Scientist: A methionine on a target helix meets both of the binder's contacting helices. The target is the antitoxin VbhA domain-containing protein from Mesorhizobium: MPIRRKAEDSGVFDATEVALLNRVFDRLKVAGQSEHERETIASRILANYMAGVVDEDELVSVSKQALGR

The starting design is an 81-residue minibinder: SRERREIRRKFKKIIFFINMDLGLAKDPGLKKQLEELKKASEAVLHIIETQPLNKAIYKILNIIYEEYRSKLLSLAAKVDQ

This is the structural model for those sequences.
Amino acid sequence: MPIRRKAEDSGVFDATEVALLNRVFDRLKVAGQSEHERETIASRILANYMAGVVDEDELVSVSKQALGR
Amino acid sequence: SRERREIRRKFKKIIFFINMDLGLAKDPGLKKQLEELKKASEAVLHIIETQPLNKAIYKILNIIYEEYRSKLLSLAAKVDQ
Repeated sequence: MPIRRKAEDSGVFDATEVALLNRVFDRLKVAGQSEHERETIASRILANYMAGVVDEDELVSVSKQALGR
Repeated sequence: SRERREIRRKFKKIIFFINMDLGLAKDPGLKKQLEELKKASEAVLHIIETQPLNKAIYKILNIIYEEYRSKLLSLAAKVDQ
């Protein structure tokens, strides 16, 4: 939740970027996760996005891999 | 002006990501490195906001952005360890 709200409120990411990051986050979240775990997921997604992974399916795949380690 | 807007957004994204990882990091040494990079990024952003910029300076700023992004990604990898 925090990355979704922070990204939307910051004005730093445009609407297309926010929509992408939110969709990726929604595909990776799991019911019952703590706020810390959700924030960790958000950090992994953003790290991969900042590293140049901009395709939604790729972003899900590489971000899931990092979480599985 | 468009180039200024674009490079400004890049450094603002770096600062946004640093702030997120500062909220997650527990190791004091890691937090210190993130804070140092944040101060450096804010100093660059101040230059972007206040100085006349030309093509050569934009090229230099983009090189600095890539360096800061690379450092930030290495720090971010340590946040959940």

Colleague: That methionine is M50. All structures here are computed, and each verdict reflects a predicted interface score, not a measured affinity.

Scientist: Binder K13, in helix 1, lies against target V12 and F13 and forms a salt bridge with E17. What does K13W do?

Colleague: It is far inferior by the score, with no reliable docking. Tryptophan removes the charge that pairs with E17, and its bulk may also fit poorly.

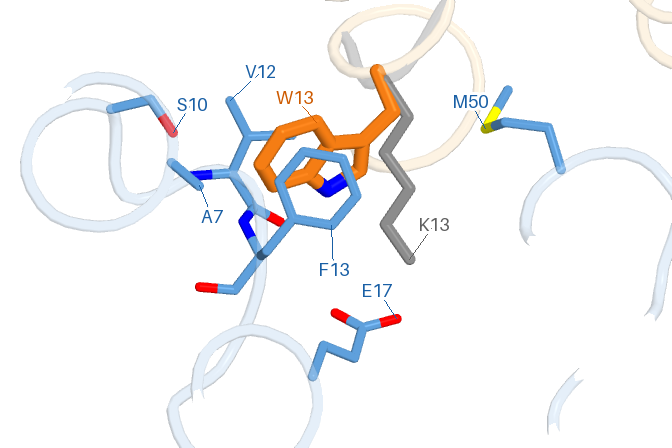
K13W laid onto the earlier pose near target V12, F13 and E17, with the old side chain gray, the new one orange and target residues blue. Throughout, dashed lines are the polar contacts of just the one model drawn; a bond that most other predictions lack is treated as absent in the text.

Scientist: Farther along helix 1, L24 touches target E39. How about L24V?

Colleague: That swap scores far below the start. Valine touches target H36 and E39, but binder M20 loses contact with target S43 and L46. The shorter, beta-branched side chain may change how the helix sits.

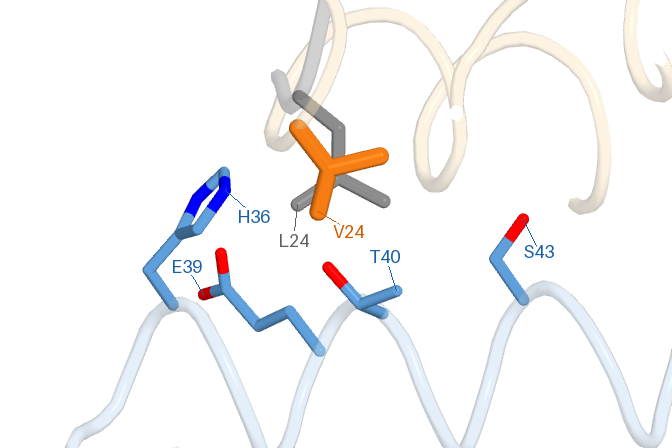
L24V beside target H36 and E39.

Scientist: In helix 3, binder R69 hydrogen-bonds to the backbone of target M50. And R69H?

Colleague: Far inferior by the score, and the binder's placement becomes uncertain. Histidine is probably too short to reach that backbone.

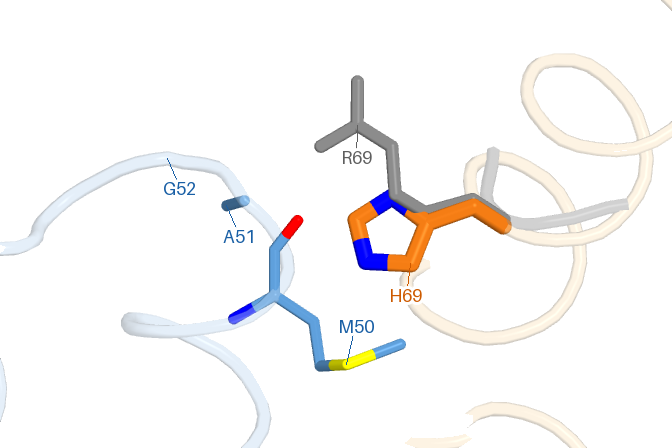
R69H on the earlier pose, near target M50, A51 and G52.

Scientist: M20S changes a helix 1 residue resting against target A42, S43 and L46. What happens?

Colleague: The score falls steeply, and no dependable complex emerges. Little serine likely leaves that patch uncovered.

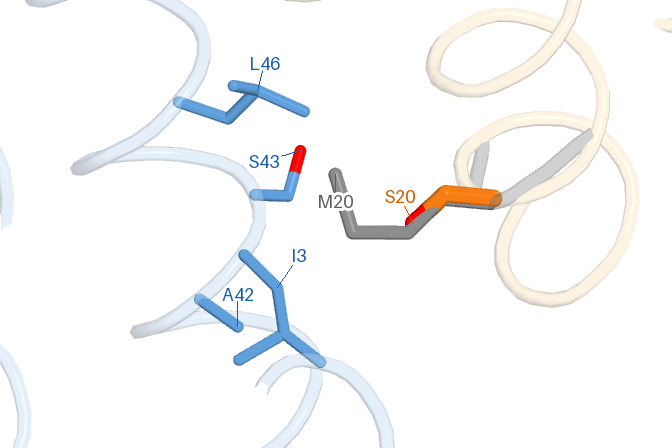
M20S on the earlier pose, near target A42, S43 and L46.

Scientist: Binder R9, in helix 1, hydrogen-bonds to target V12's backbone and forms salt bridges with D14 and E17. What about R9E?

Colleague: It is much inferior to the start by the score, without a trustworthy arrangement. Glutamate would face two acidic residues, so repulsion is a plausible cause.

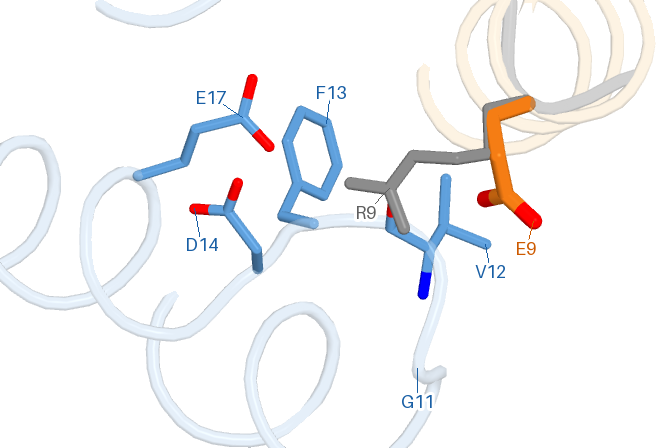
R9E on the earlier pose, near target V12, D14 and E17.

Scientist: How does M20H fare, replacing the binder methionine that covers target A42, S43 and L46?

Colleague: It is far superior by the score and becomes the best design so far. H20 contacts target E39 and S43, hydrogen-bonding to both the side chain and backbone of E39. In helix 3, A77 gains contact with target L67, while binder D80 meets target A66 and hydrogen-bonds to L67's backbone. Binder L73 loses target M50. The polar ring may anchor helix 1 in a way that also seats helix 3.

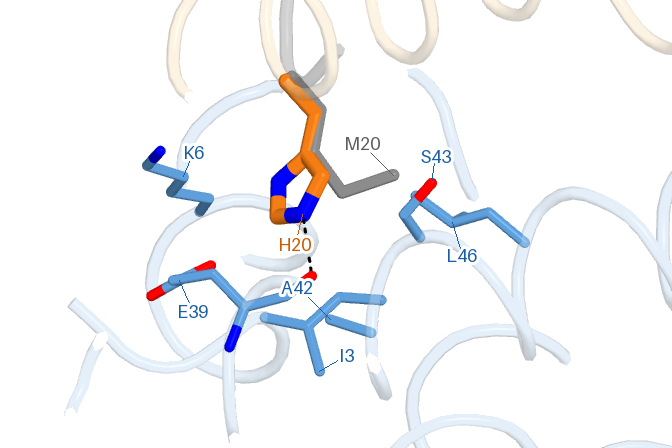
M20H among target E39, A42, S43 and L46.

Scientist: With H20 carried forward, binder L24 touches target H36 and E39. What does L24R give?

Colleague: A far inferior score and no credible docking. Although arginine could in principle pair with E39, this spot may need leucine's nonpolar shape.

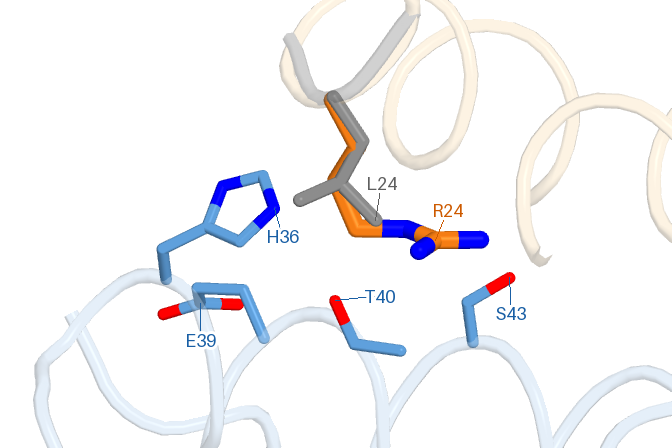
L24R on the earlier pose, near target H36 and E39.

Scientist: Binder K12, in helix 1, leans on target V12. And K12Y?

Colleague: By the score it is far inferior, and its position is unresolved. The ring may be awkward there, but that modest contact doesn't explain so large a drop.

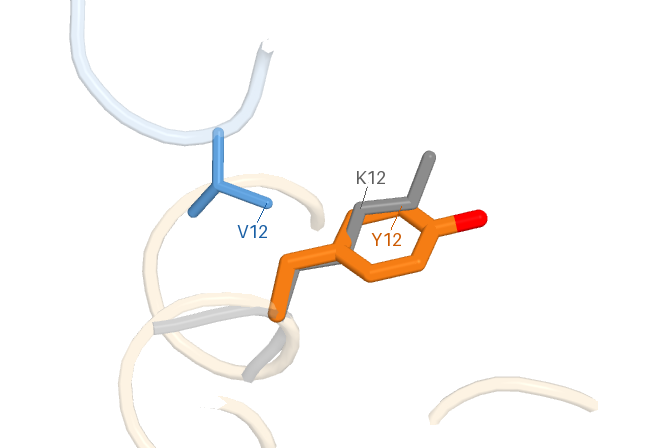
K12Y on the earlier pose, beside target V12.

Scientist: F17Q alters the middle of helix 1, where phenylalanine meets target S43, L46, A47 and M50. How does that trial go?

Colleague: It lands far below the best design so far, with no convincing complex. Burying a polar amide against this mostly hydrophobic surface is probably costly.

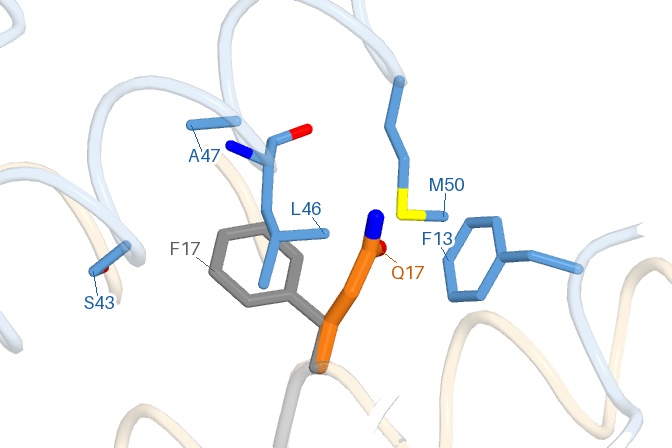
F17Q on the earlier pose, near target L46, A47 and M50.

Scientist: Binder A76, in helix 3, only grazes target A47 and L67. What about A76L?

Colleague: The swap is far inferior by the score, and leucine still only brushes them. Binder F16 and H20 gain target I3, and binder R69 settles against target M50. However, binder R9 loses its salt bridges to target D14 and E17, and binder K13 loses its contact with M50. The added bulk may shift the binder away from the acidic patch.

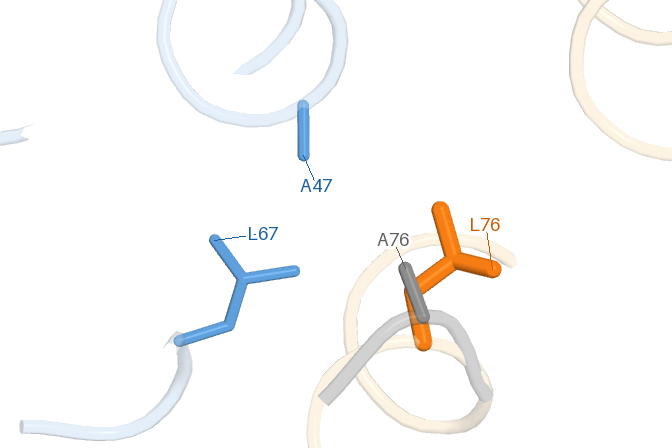
A76L beside target A47 and L67.

Scientist: Back to binder R9, which holds target D14, E17 and the backbone of V12. What comes of R9W?

Colleague: The score is far inferior, and the docking unreliable. Since neutral tryptophan and acidic glutamate both suffer, losing arginine's charge and hydrogen bonding likely matters even without repulsion.

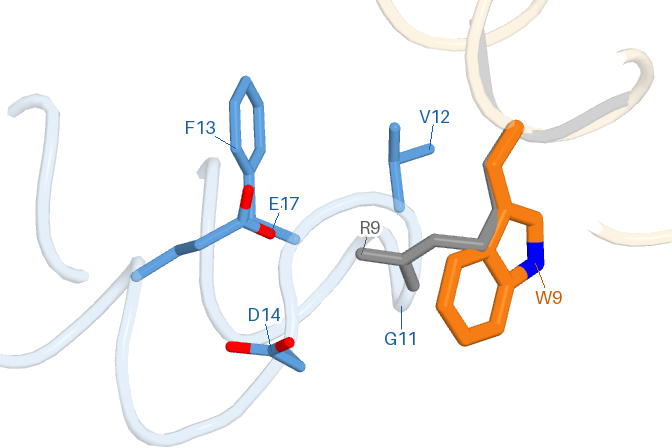
R9W on the earlier pose, near target V12, D14 and E17.

Scientist: Binder H20 hydrogen-bonds to target E39 and touches S43. How does H20I compare?

Colleague: It is inferior by the score. Isoleucine keeps only the S43 contact. Binder L24 gains target T40, while binder K13 loses target M50. The missing bonds to E39 are the likely cost.

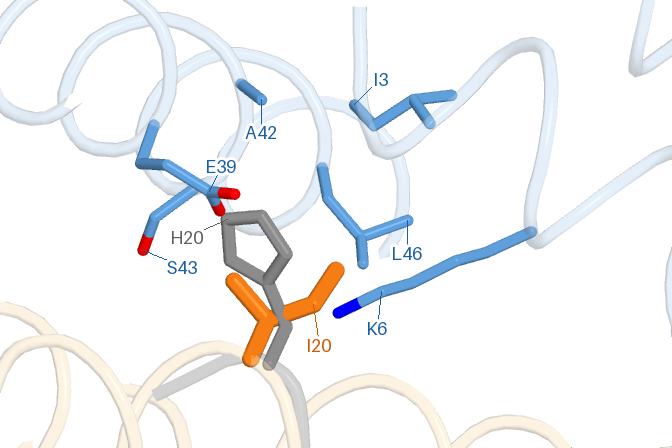
H20I near target E39, A42 and S43.

Scientist: And H20L, replacing that same partner of target E39 and S43?

Colleague: That one scores far lower than the best design so far. Leucine touches target A42 and S43, and binder L24 and L73 gain target T40 and M50, respectively. But the E39 bonds vanish, as do the contacts of binder A77 and D80 with the target's A66 and L67 loop. Extra nonpolar contact apparently cannot compensate.

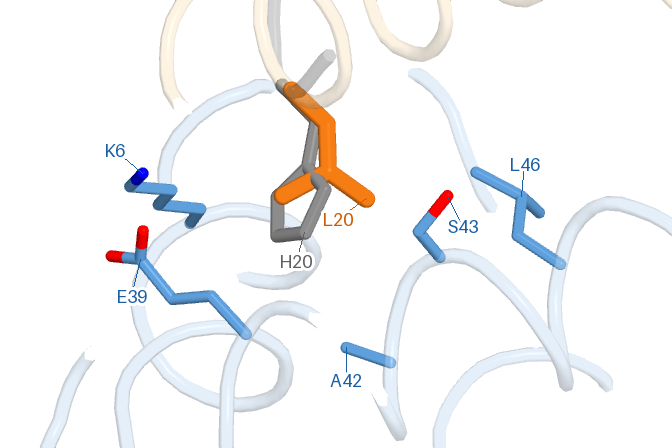
H20L near target E39, A42 and S43.

Scientist: What happens with R69P, at the binder arginine bonded to target M50's backbone?

Colleague: The design is inferior by the score. Proline rests against target A51. Binder I14 gains target M50, and binder F16 and H20 gain target I3, but binder F17, L73 and A77 lose target M50, A51 and L67, respectively. Proline cannot donate the hydrogen bond and may distort helix 3.

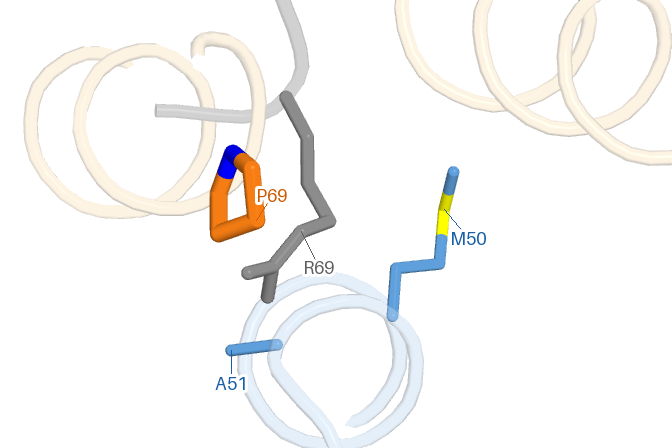
R69P near target M50 and A51, with the old binder laid onto the new pose.

Scientist: Binder F17 lies against target S43, L46, A47 and M50. What does F17L do?

Colleague: It is superior by the score, so L17 joins H20 in the best design so far. Leucine touches the same residues, so the contacts alone don't explain the gain. Perhaps it fits more easily than the ring while keeping the hydrophobic character that glutamine lacks.

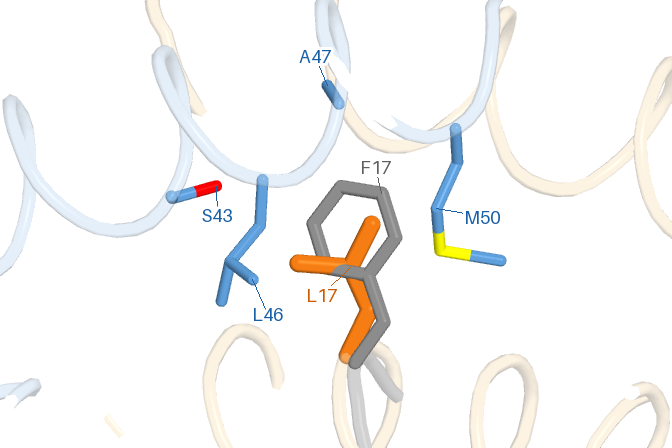
F17L among target S43, L46, A47 and M50.

Scientist: With L17 in place, binder H20 still bonds to target E39 and touches S43. How does H20I fare here?

Colleague: Again it is inferior by the score. Isoleucine touches S43 without bonding to E39, and binder A77 and D80 lose contacts with the target's A66 and L67 loop. Seeing a drop in both backgrounds suggests that histidine's polar contacts matter.

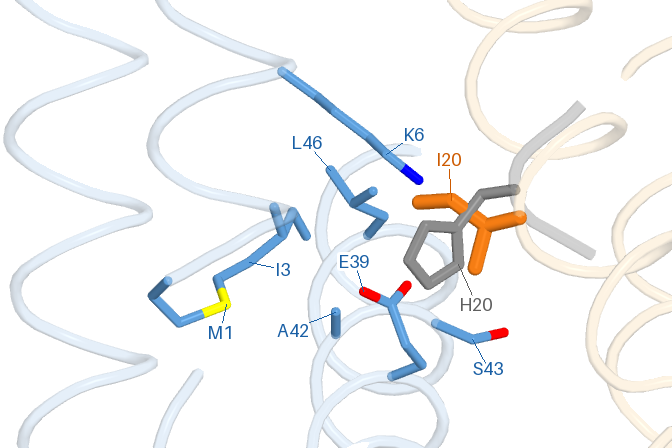
H20I near target E39, S43 and L46.

Scientist: And L24R in this background, where binder L24 still meets target H36 and E39?

Colleague: Far inferior by the score, with no dependable placement. Together with valine's result, this suggests that both shape and nonpolar character count here.

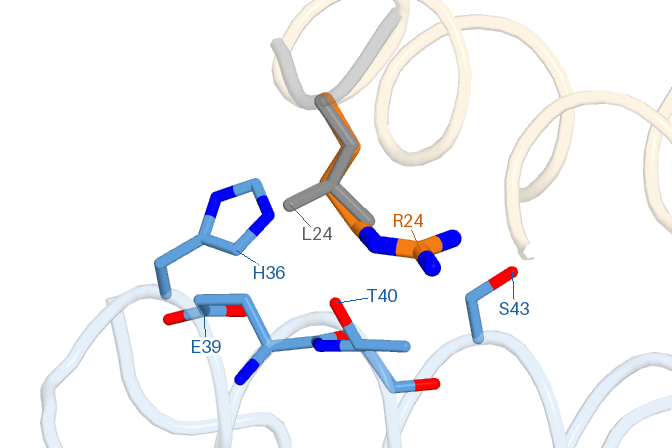
L24R on the earlier pose, near target H36, E39 and T40.

Scientist: What about R69K, exchanging the binder arginine that bonds to target M50's backbone for lysine?

Colleague: Its score is far inferior, and the complex is uncertain. Positive charge alone seems insufficient. Arginine's reach and guanidinium group probably supply what lysine, histidine and proline cannot.

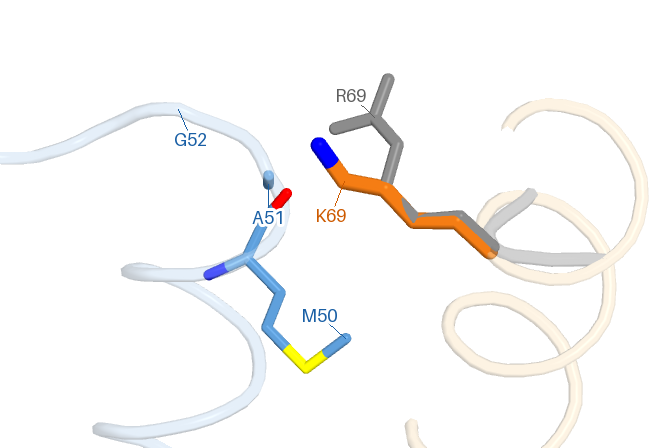
R69K on the earlier pose, near target M50, A51 and G52.

Scientist: Which design is best overall?

Colleague: The one carrying M20H and F17L, which is far superior to the start by the score and has a confidently predicted interface: SRERREIRRKFKKIIFLINHDLGLAKDPGLKKQLEELKKASEAVLHIIETQPLNKAIYKILNIIYEEYRSKLLSLAAKVDQ

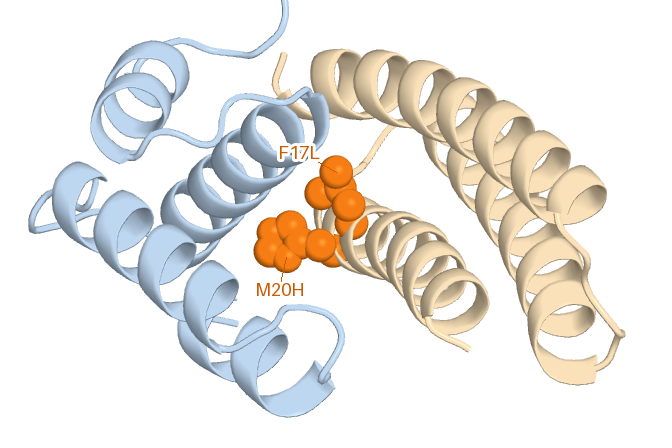
The whole final complex, with the target pale blue, the binder pale orange and the F17L and M20H side chains as orange spheres.

Scientist: So what does this target want from a binder?

Colleague: On binder helix 1, the predictions favor positive R9 and K13 facing the target's acidic D14 and E17 patch, and binder K12 beside target V12. Position 17 should be hydrophobic, preferably leucine, against target L46, A47 and M50. Binder F16 covers target F13 and its surroundings, though no swap tests it. Histidine is favored at position 20 for hydrogen bonds to target E39, and leucine at 24 beside target H36.

On helix 3, they favor R69 reaching target M50's backbone and a small residue at 76. Binder D80, also untested, pairs with target R44 and bonds to L67's backbone. The predictions argue against aromatic replacements at binder positions 9, 12 and 13, glutamine at 17, serine or aliphatic side chains at 20, and bulk at 76. They also disfavor arginine at 24, and even swaps as conservative as L24V and R69K.